The surface this binder covers is a patch of beta strands and a short loop on a Planctomycetia protein annotated as a DNA repair protein Crb2 Tudor domain-containing protein. Every structure and binding effect we discuss comes from computation, and none from measurement.

The target sequence, which may be one domain of the protein: MLRFLMLSMALLTTTSSMAADFEVGDSVLALWAPDNAFFVGTIVERSTTGYSIVFEDGDTATVAAAQVRKNDIKVDSKVMARWKDGSFYPGTVAKVVGRALYIHYDDGDKGWAPWSWIAVK

The starting design, a helical minibinder of 83 residues: SLTDKQQRDVILTILQELQKMEDEGMTENEERISRALEAVIESDKSPREKLREMLRVLEENMGDNPSERLRRIRRILEEALAQ

This is the structural model for those sequences.
């Protein structure tokens, strides 16, 4: 009985090794709490508890380490992408050219989006 | 003069025009020009230098009777660079 409780406690400590994960200047996916989604930004400050982020649209946030991920978006990545109407829709990255992505939306629409229009769950 | 962000927005507009051309079907000359413009966009130059080089690509390659869509791209570049 007691031995299994110790194993359960070990599984709850999944965020430990973050101190080596990201540096100032890194391009990352960070939680934007108002939308409950991850957006592309740059780390501008580290602390013992997390990171300060400047997002691609200029918004800022301070986030915990668990709320930052590697920006690994590339061709064939599944994303949520903003459309002309301002809403985000599921799609797949078809091309990346400079600071823009060509998105194939799941409903068959296609379009170029800047990085600020890209999110992931 | 335009900011870097405004110049990047111009580049996005040009990508949208090139995509329309690709979707509608391009001549061999338009394909060559489109590839050259995309190569400039991918280069490690400032946004303003990219705009200048793209205009040069068009001026050197459009020929005597360019399509309206190539002329539109040229106008977009000329207007951005005049700022």
């Amino acid at each position: 009985m007691l031995r299994f409780l110790m194993l359960s406690m070990a599984l709850l400590t999944t965020t430990s090794s973050m101190a080596a994960d990201f540096e100032v200047g890194d391009s990352v996916l960070a939680l934007w709490a108002p939308d409950n989604a991850f957006f592309v930004g740059t780390i501008v400050e580290r602390s013992t508890t997390g990171y300060s982020i400047v997002f691609e649209d200029g918004d800022t946030a301070t986030v915990a380490a668990a709320q930052v991920r590697k920006n690994d978006i590339k061709v064939d990545s599944k994303v949520m992408a903003r459309w002309k109407d301002g809403s985000f829709y599921p799609g797949t990255v078809a091309k990346v050219v400079g600071r823009a992505l060509y998105i194939h939306y799941d409903d068959g629409d296609k379009g170029w989006a800047p990085w600020s229009w890209i999110a992931v769950k | 003069s335009l900011t870097d962000k405004q110049q990047r927005d111009v580049i996005l507009t040009i990508l949208q025009e090139l995509q329309k051309m690709e979707d509608e079907g391009m001549t061999e000359n338009e394909e060559r020009i489109s590839r050259a413009l995309e190569a400039v966009i991918e280069s490690d130059k400032s946004p303003r230098e990219k705009l200048r080089e793209m205009l040069r690509v068009l001026e050197e390659n459009m020929g005597d009777n360019p399509s309206e869509r190539l002329r539109r791209i040229r106008r977009i570049l000329e207007e951005a660079l005049a700022q």

On the target, the strands supply K95, V97, A100, Y102, W112 and P114, and the loop supplies G98 and R99. The starting design has no reliable modelled position on the target. Each variant is compared with its parent, the best design so far, and all mutations are in the binder.

Would we regret ordering I41Q? Probably, since predicted binding gets worse. This mutation in helix 2 trades a branched hydrocarbon for a polar amide. Neither parent nor variant can be placed with confidence, so there are no contacts to explain the difference. We keep I41.

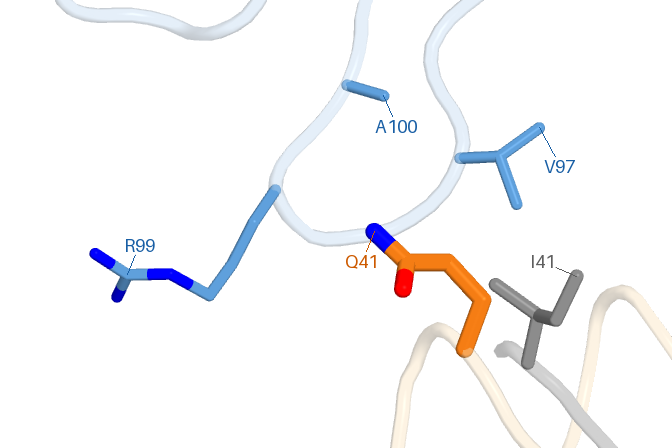
I41Q near target V97, R99 and A100, with the old side chain gray, the new one orange and the target's residues blue. Dashes in these pictures mark polar contacts in a single prediction; some don't hold up in repeat predictions, and the text doesn't count them.

In which direction does Q16D push predicted binding? Upward. The binder now has a credible pose, with D16, in helix 1, just grazing target W112. So faint a touch hardly explains the gain. The new negative charge might suit a site that carries lysine and arginine, but D16 shows no salt bridge. This variant becomes the parent.

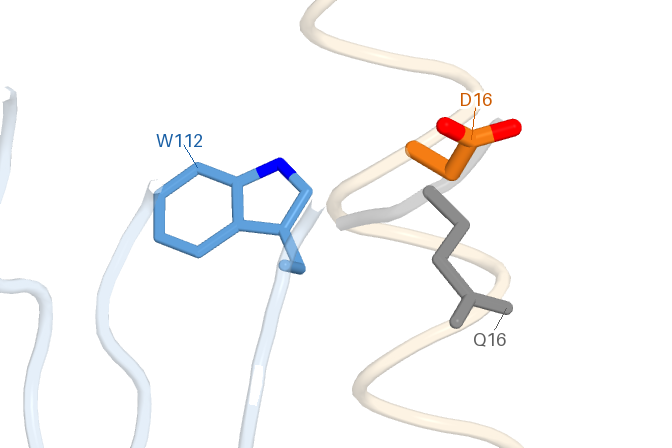
Q16D beside target W112.

How does L12Q/E42L fare against the parent? It is predicted to fare far worse. In the parent, L12 in helix 1 rests on target P114 and E42 in helix 2 lies against target V97; the variant has no dependable pose. An amide may be a poor partner for the nonpolar proline ring, but with two mutations we cannot assign the blame.

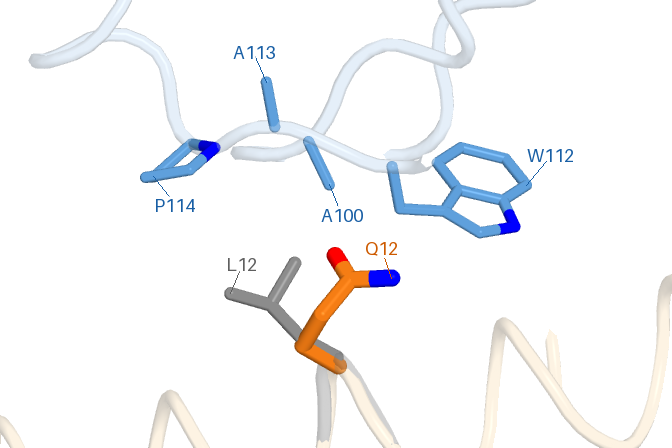
L12Q overlaid on the parent's pose, near target A100, W112, A113 and P114.

How would you describe the impact of L15P on binding? Strongly negative, by the prediction. L15, in helix 1, nestles against target V97 and W112 and also has a backbone hydrogen bond to W112. With proline, the pose becomes uncertain. Proline lacks leucine's reach and has no amide hydrogen to give to the helix, so both packing and helix shape probably suffer.

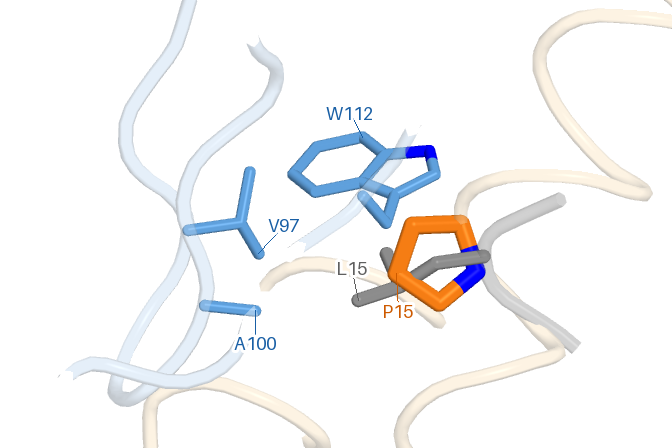
L15P overlaid on the parent's pose, near target V97, A100 and W112.

Is Q19W an order we would regret? Very likely; computed binding falls sharply. Q19, one turn further along helix 1, hydrogen bonds to target K95 and leans on target Y102. Tryptophan might seem a natural companion for tyrosine, yet no reliable pose remains. It is much bulkier and cannot accept a hydrogen bond as glutamine's oxygen does, and either difference could matter.

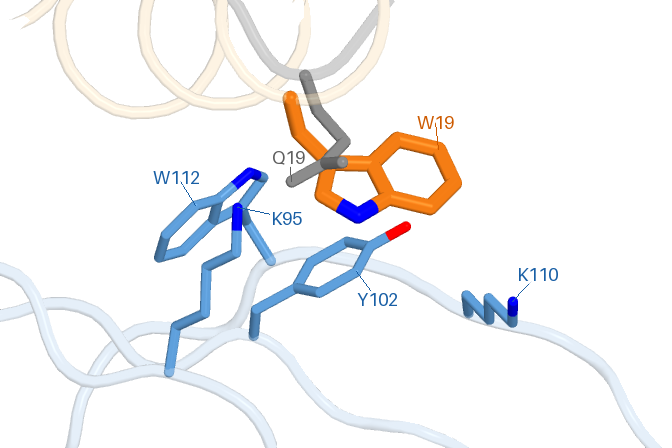
Q19W overlaid on the parent's pose, near target K95, Y102, K110 and W112.

Which way does L15M/E38I move predicted binding? Far downward. L15 and E38, the latter in helix 2, both touch target V97 in the parent, and the variant cannot be placed reliably. Methionine is nonpolar but lacks leucine's branching, while isoleucine removes a negative charge. Either may be responsible, and evidently a greasier surface need not score a predicted gain.

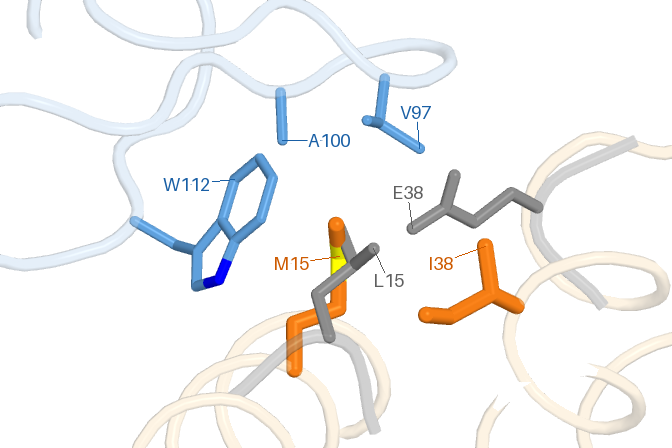
L15M/E38I with target V97, A100 and W112.

How does D16T/Q19G compare with the parent? Much worse, in the model. The light touch of D16 on target W112 and the contacts of Q19 with target K95 and Y102 give way to an unsettled pose. Threonine drops the charge, and glycine removes a whole side chain while making the helix more flexible. Their effects cannot be separated here.

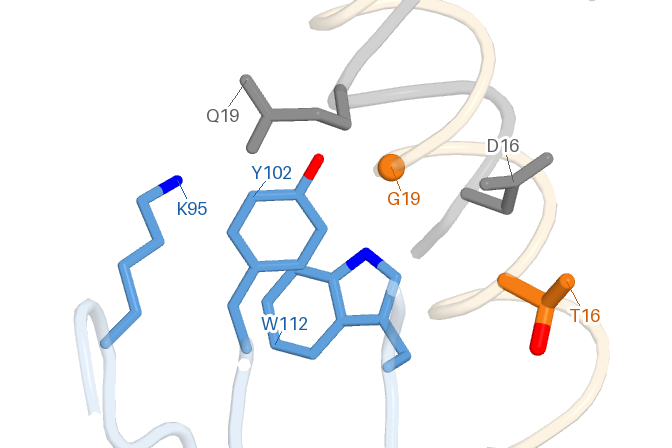
D16T/Q19G with target K95, Y102 and W112.

What impact should we expect from Q19N/E38Y? A large negative one is predicted, and the pose is again unreliable. Asparagine keeps the amide of Q19 but is one carbon shorter, so it may fall short of target K95 and Y102. Tyrosine, however, simultaneously replaces the acid beside target V97 with a large ring, so glutamine's length is only one possible explanation.

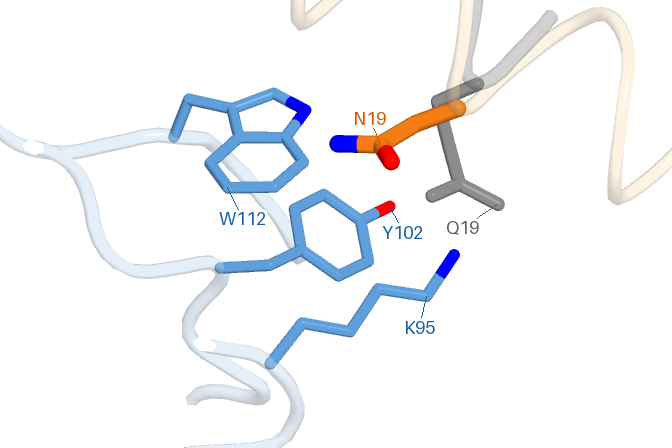
Q19N overlaid on the parent's pose, near target K95, Y102 and W112.

Would we be sorry to have ordered L15A? Probably, as predicted binding is far weaker and the pose is in doubt. Alanine is comfortable in a helix, but its methyl group cannot fill the space leucine occupies against target V97 and W112. This suggests that the leucine side chain itself matters, and that helix disruption need not be the whole story with proline.

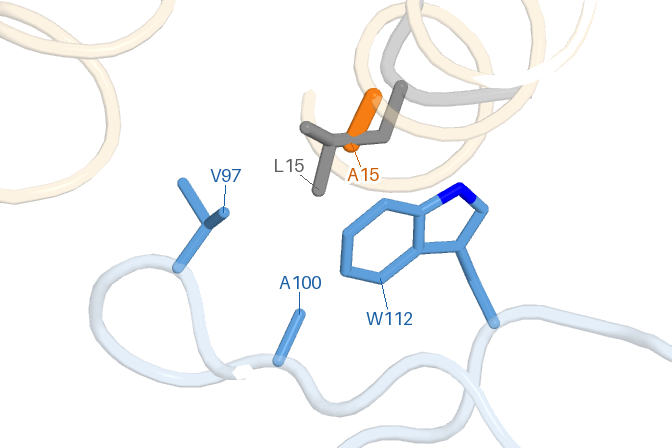
L15A overlaid on the parent's pose, near target V97, A100 and W112.

Where does I41L send predicted binding? Downward. I41 sits against target V97 in the parent, and with leucine there is no trustworthy pose. The two side chains have the same atoms but branch at different places. Since glutamine also did worse, we can infer a preference for isoleucine's shape as well as its nonpolar character.

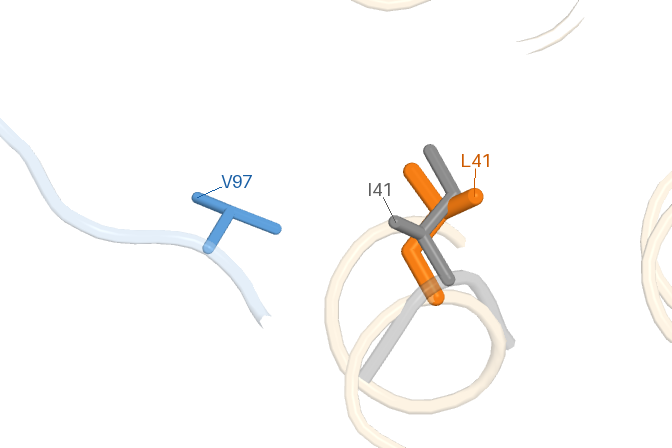
I41L beside target V97.

How does D16A fare next to the parent? It is predicted to fare worse. Removing the carboxylate leaves the binder without a clear pose, although D16 only skims target W112. Neutral glutamine also did less well here, which points toward a role for the charge, though the contacts cannot confirm it.

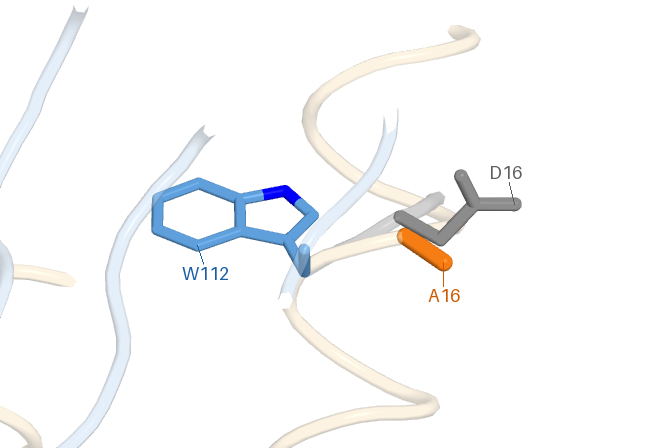
D16A beside target W112.

What is the likely impact of R8F/S34D? Strongly positive, according to the prediction. R8, in helix 1, had no consistent contact with the target, whereas F8 lies against target R99 and P114. An aromatic ring can pair well with both arginine and proline, and the mutation also removes a positive charge near R99. Position 34, in helix 2, makes no lasting contact as serine or aspartate. F8 is the more obvious explanation, but D34 could contribute through overall charge or helix stability. Both mutations pass into the new parent.

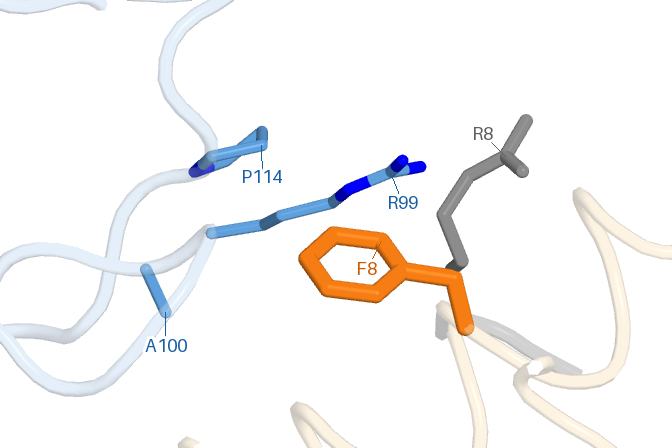
R8F near target R99, A100 and P114.

Would ordering A36M/E42A give us cause for regret? No, predicted binding improves. Position 36, in helix 2, has no regular target contact before or after. At position 42, glutamate lay against target V97, and alanine only brushes V97 and G98. The contacts do not account for the gain. Perhaps a small residue fits more easily beside the loop, or methionine steadies the binder's fold. We carry both forward.

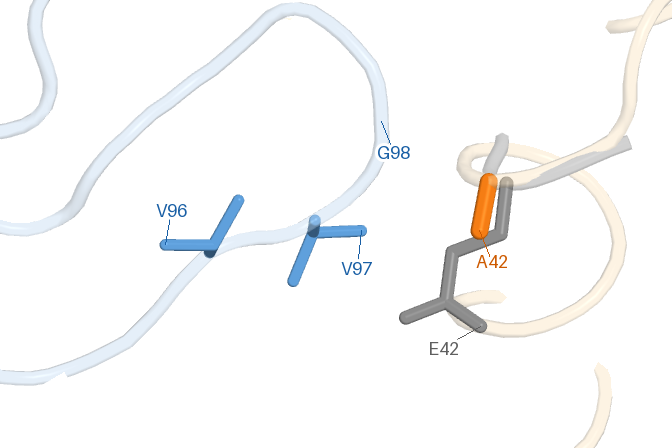
E42A near target V96, V97 and G98.

In which direction does D16P take computed binding? Steeply downward. The glancing contact with target W112 goes, along with any convincing pose. Like the other replacements for D16, proline lacks the charge, and it probably also distorts helix 1 immediately beside L15.

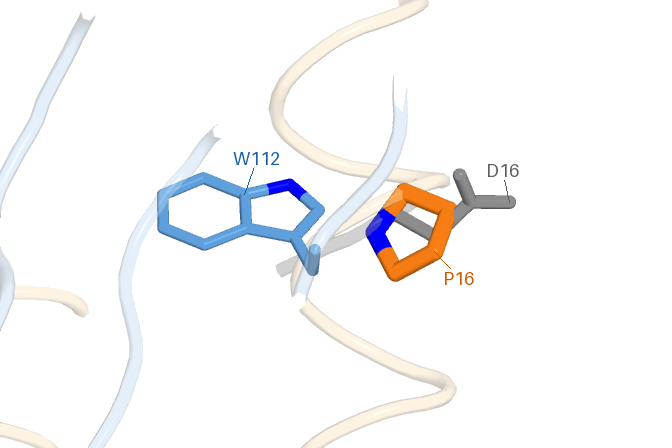
D16P beside target W112.

How does F8Y stand against the parent? It is predicted to do far worse. Y8 still lies against target R99 and even gains a hydrogen bond to it, but the packing that F8 had on target P114 is gone. The hydroxyl may shift the ring away from the proline. An added hydrogen bond, which must compete with water, need not repay the loss of nonpolar contact.

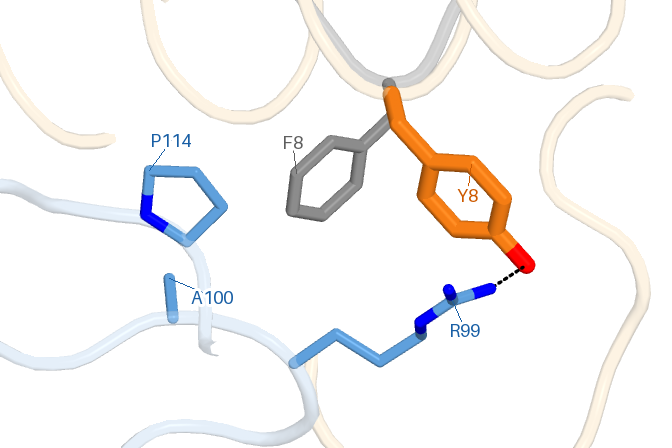
F8Y near target R99, A100 and P114.

How would you judge the effect of L15R? Heavily negative, in the prediction, with no secure pose. Arginine brings a long, charged side chain to the spot where leucine meets target V97 and W112. Burying that charge is probably costly, and like proline and alanine, arginine cannot reproduce leucine's fit.

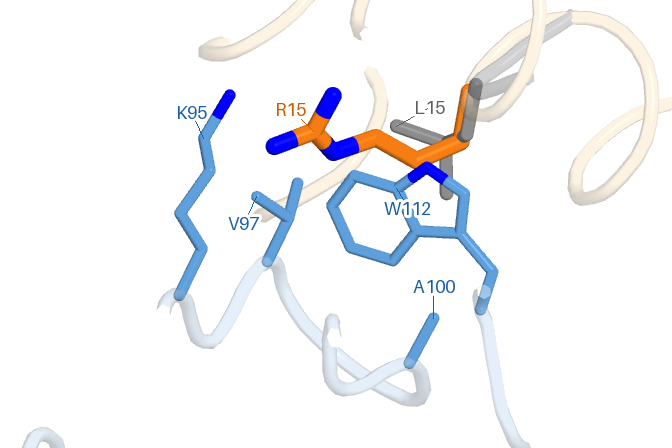
L15R overlaid on the parent's pose, near target K95, V97, A100 and W112.

Is D16L something we would regret ordering? Most likely, because modelled binding is much poorer. One might hope that leucine would build on the slight contact with target W112, but the binder loses its defined pose. This again fits a preference for aspartate that direct contact does not explain.

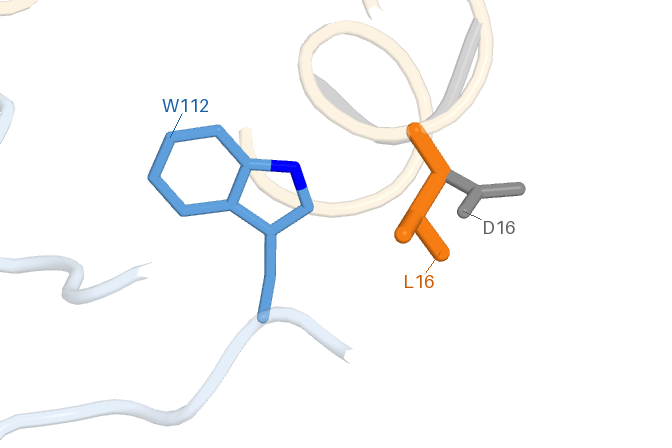
D16L overlaid on the parent's pose, beside target W112.

Which way does L12Q/I41M push predicted binding? A long way down. In this parent, L12 lightly touches target A100 and W112, and I41 rests on target V97; the variant has no dependable placement. Both variants containing L12Q did badly, but so did the other replacements of I41, so neither mutation can be singled out.

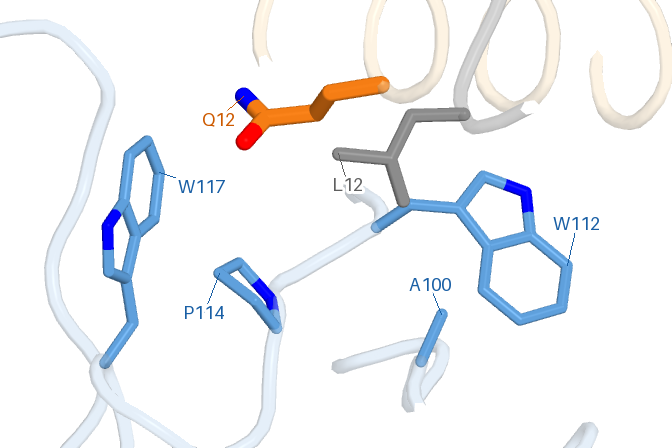
L12Q near target A100, W112, P114 and W117.

The best design overall carries R8F/Q16D/S34D/A36M/E42A. It is predicted to bind far better than the start, and its interface is modelled with confidence.

Its sequence: SLTDKQQFDVILTILDELQKMEDEGMTENEERIDRMLEAVIASDKSPREKLREMLRVLEENMGDNPSERLRRIRRILEEALAQ

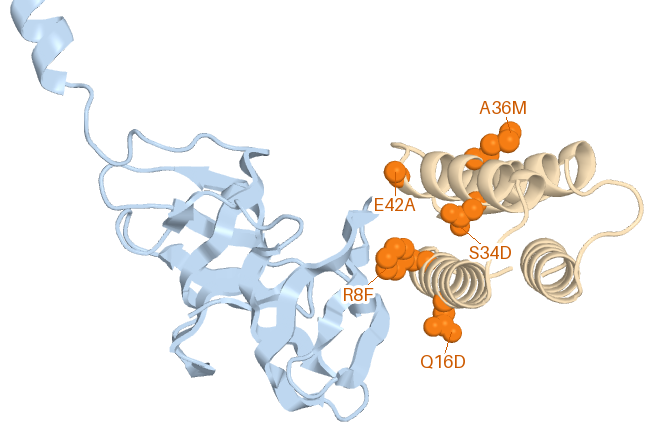
The final complex, with the target pale blue, the binder pale orange and the side chains that differ from the start as orange spheres.

So what does this target want from a binder? The predictions favor closely fitted nonpolar side chains: phenylalanine at binder position 8 against target R99 and P114, leucine at 15 against V97 and W112, and isoleucine at 41 against V97. Around them, they favor glutamine at 19, resting on target Y102, and aspartate at 16, despite its minimal contact. In the final model, binder E22 forms a salt bridge with target K95, though it was never varied, and binder E38 lies against V97. The case for keeping E38 and L12, like that for D34, M36 and A42, rests on paired mutations.

The predictions argue against proline at 15 or 16, a small or charged residue at 15, a neutral one at 16, and tryptophan at 19. They also discourage swaps as modest as tyrosine at 8 or leucine at 41, where this surface appears to want a particular shape.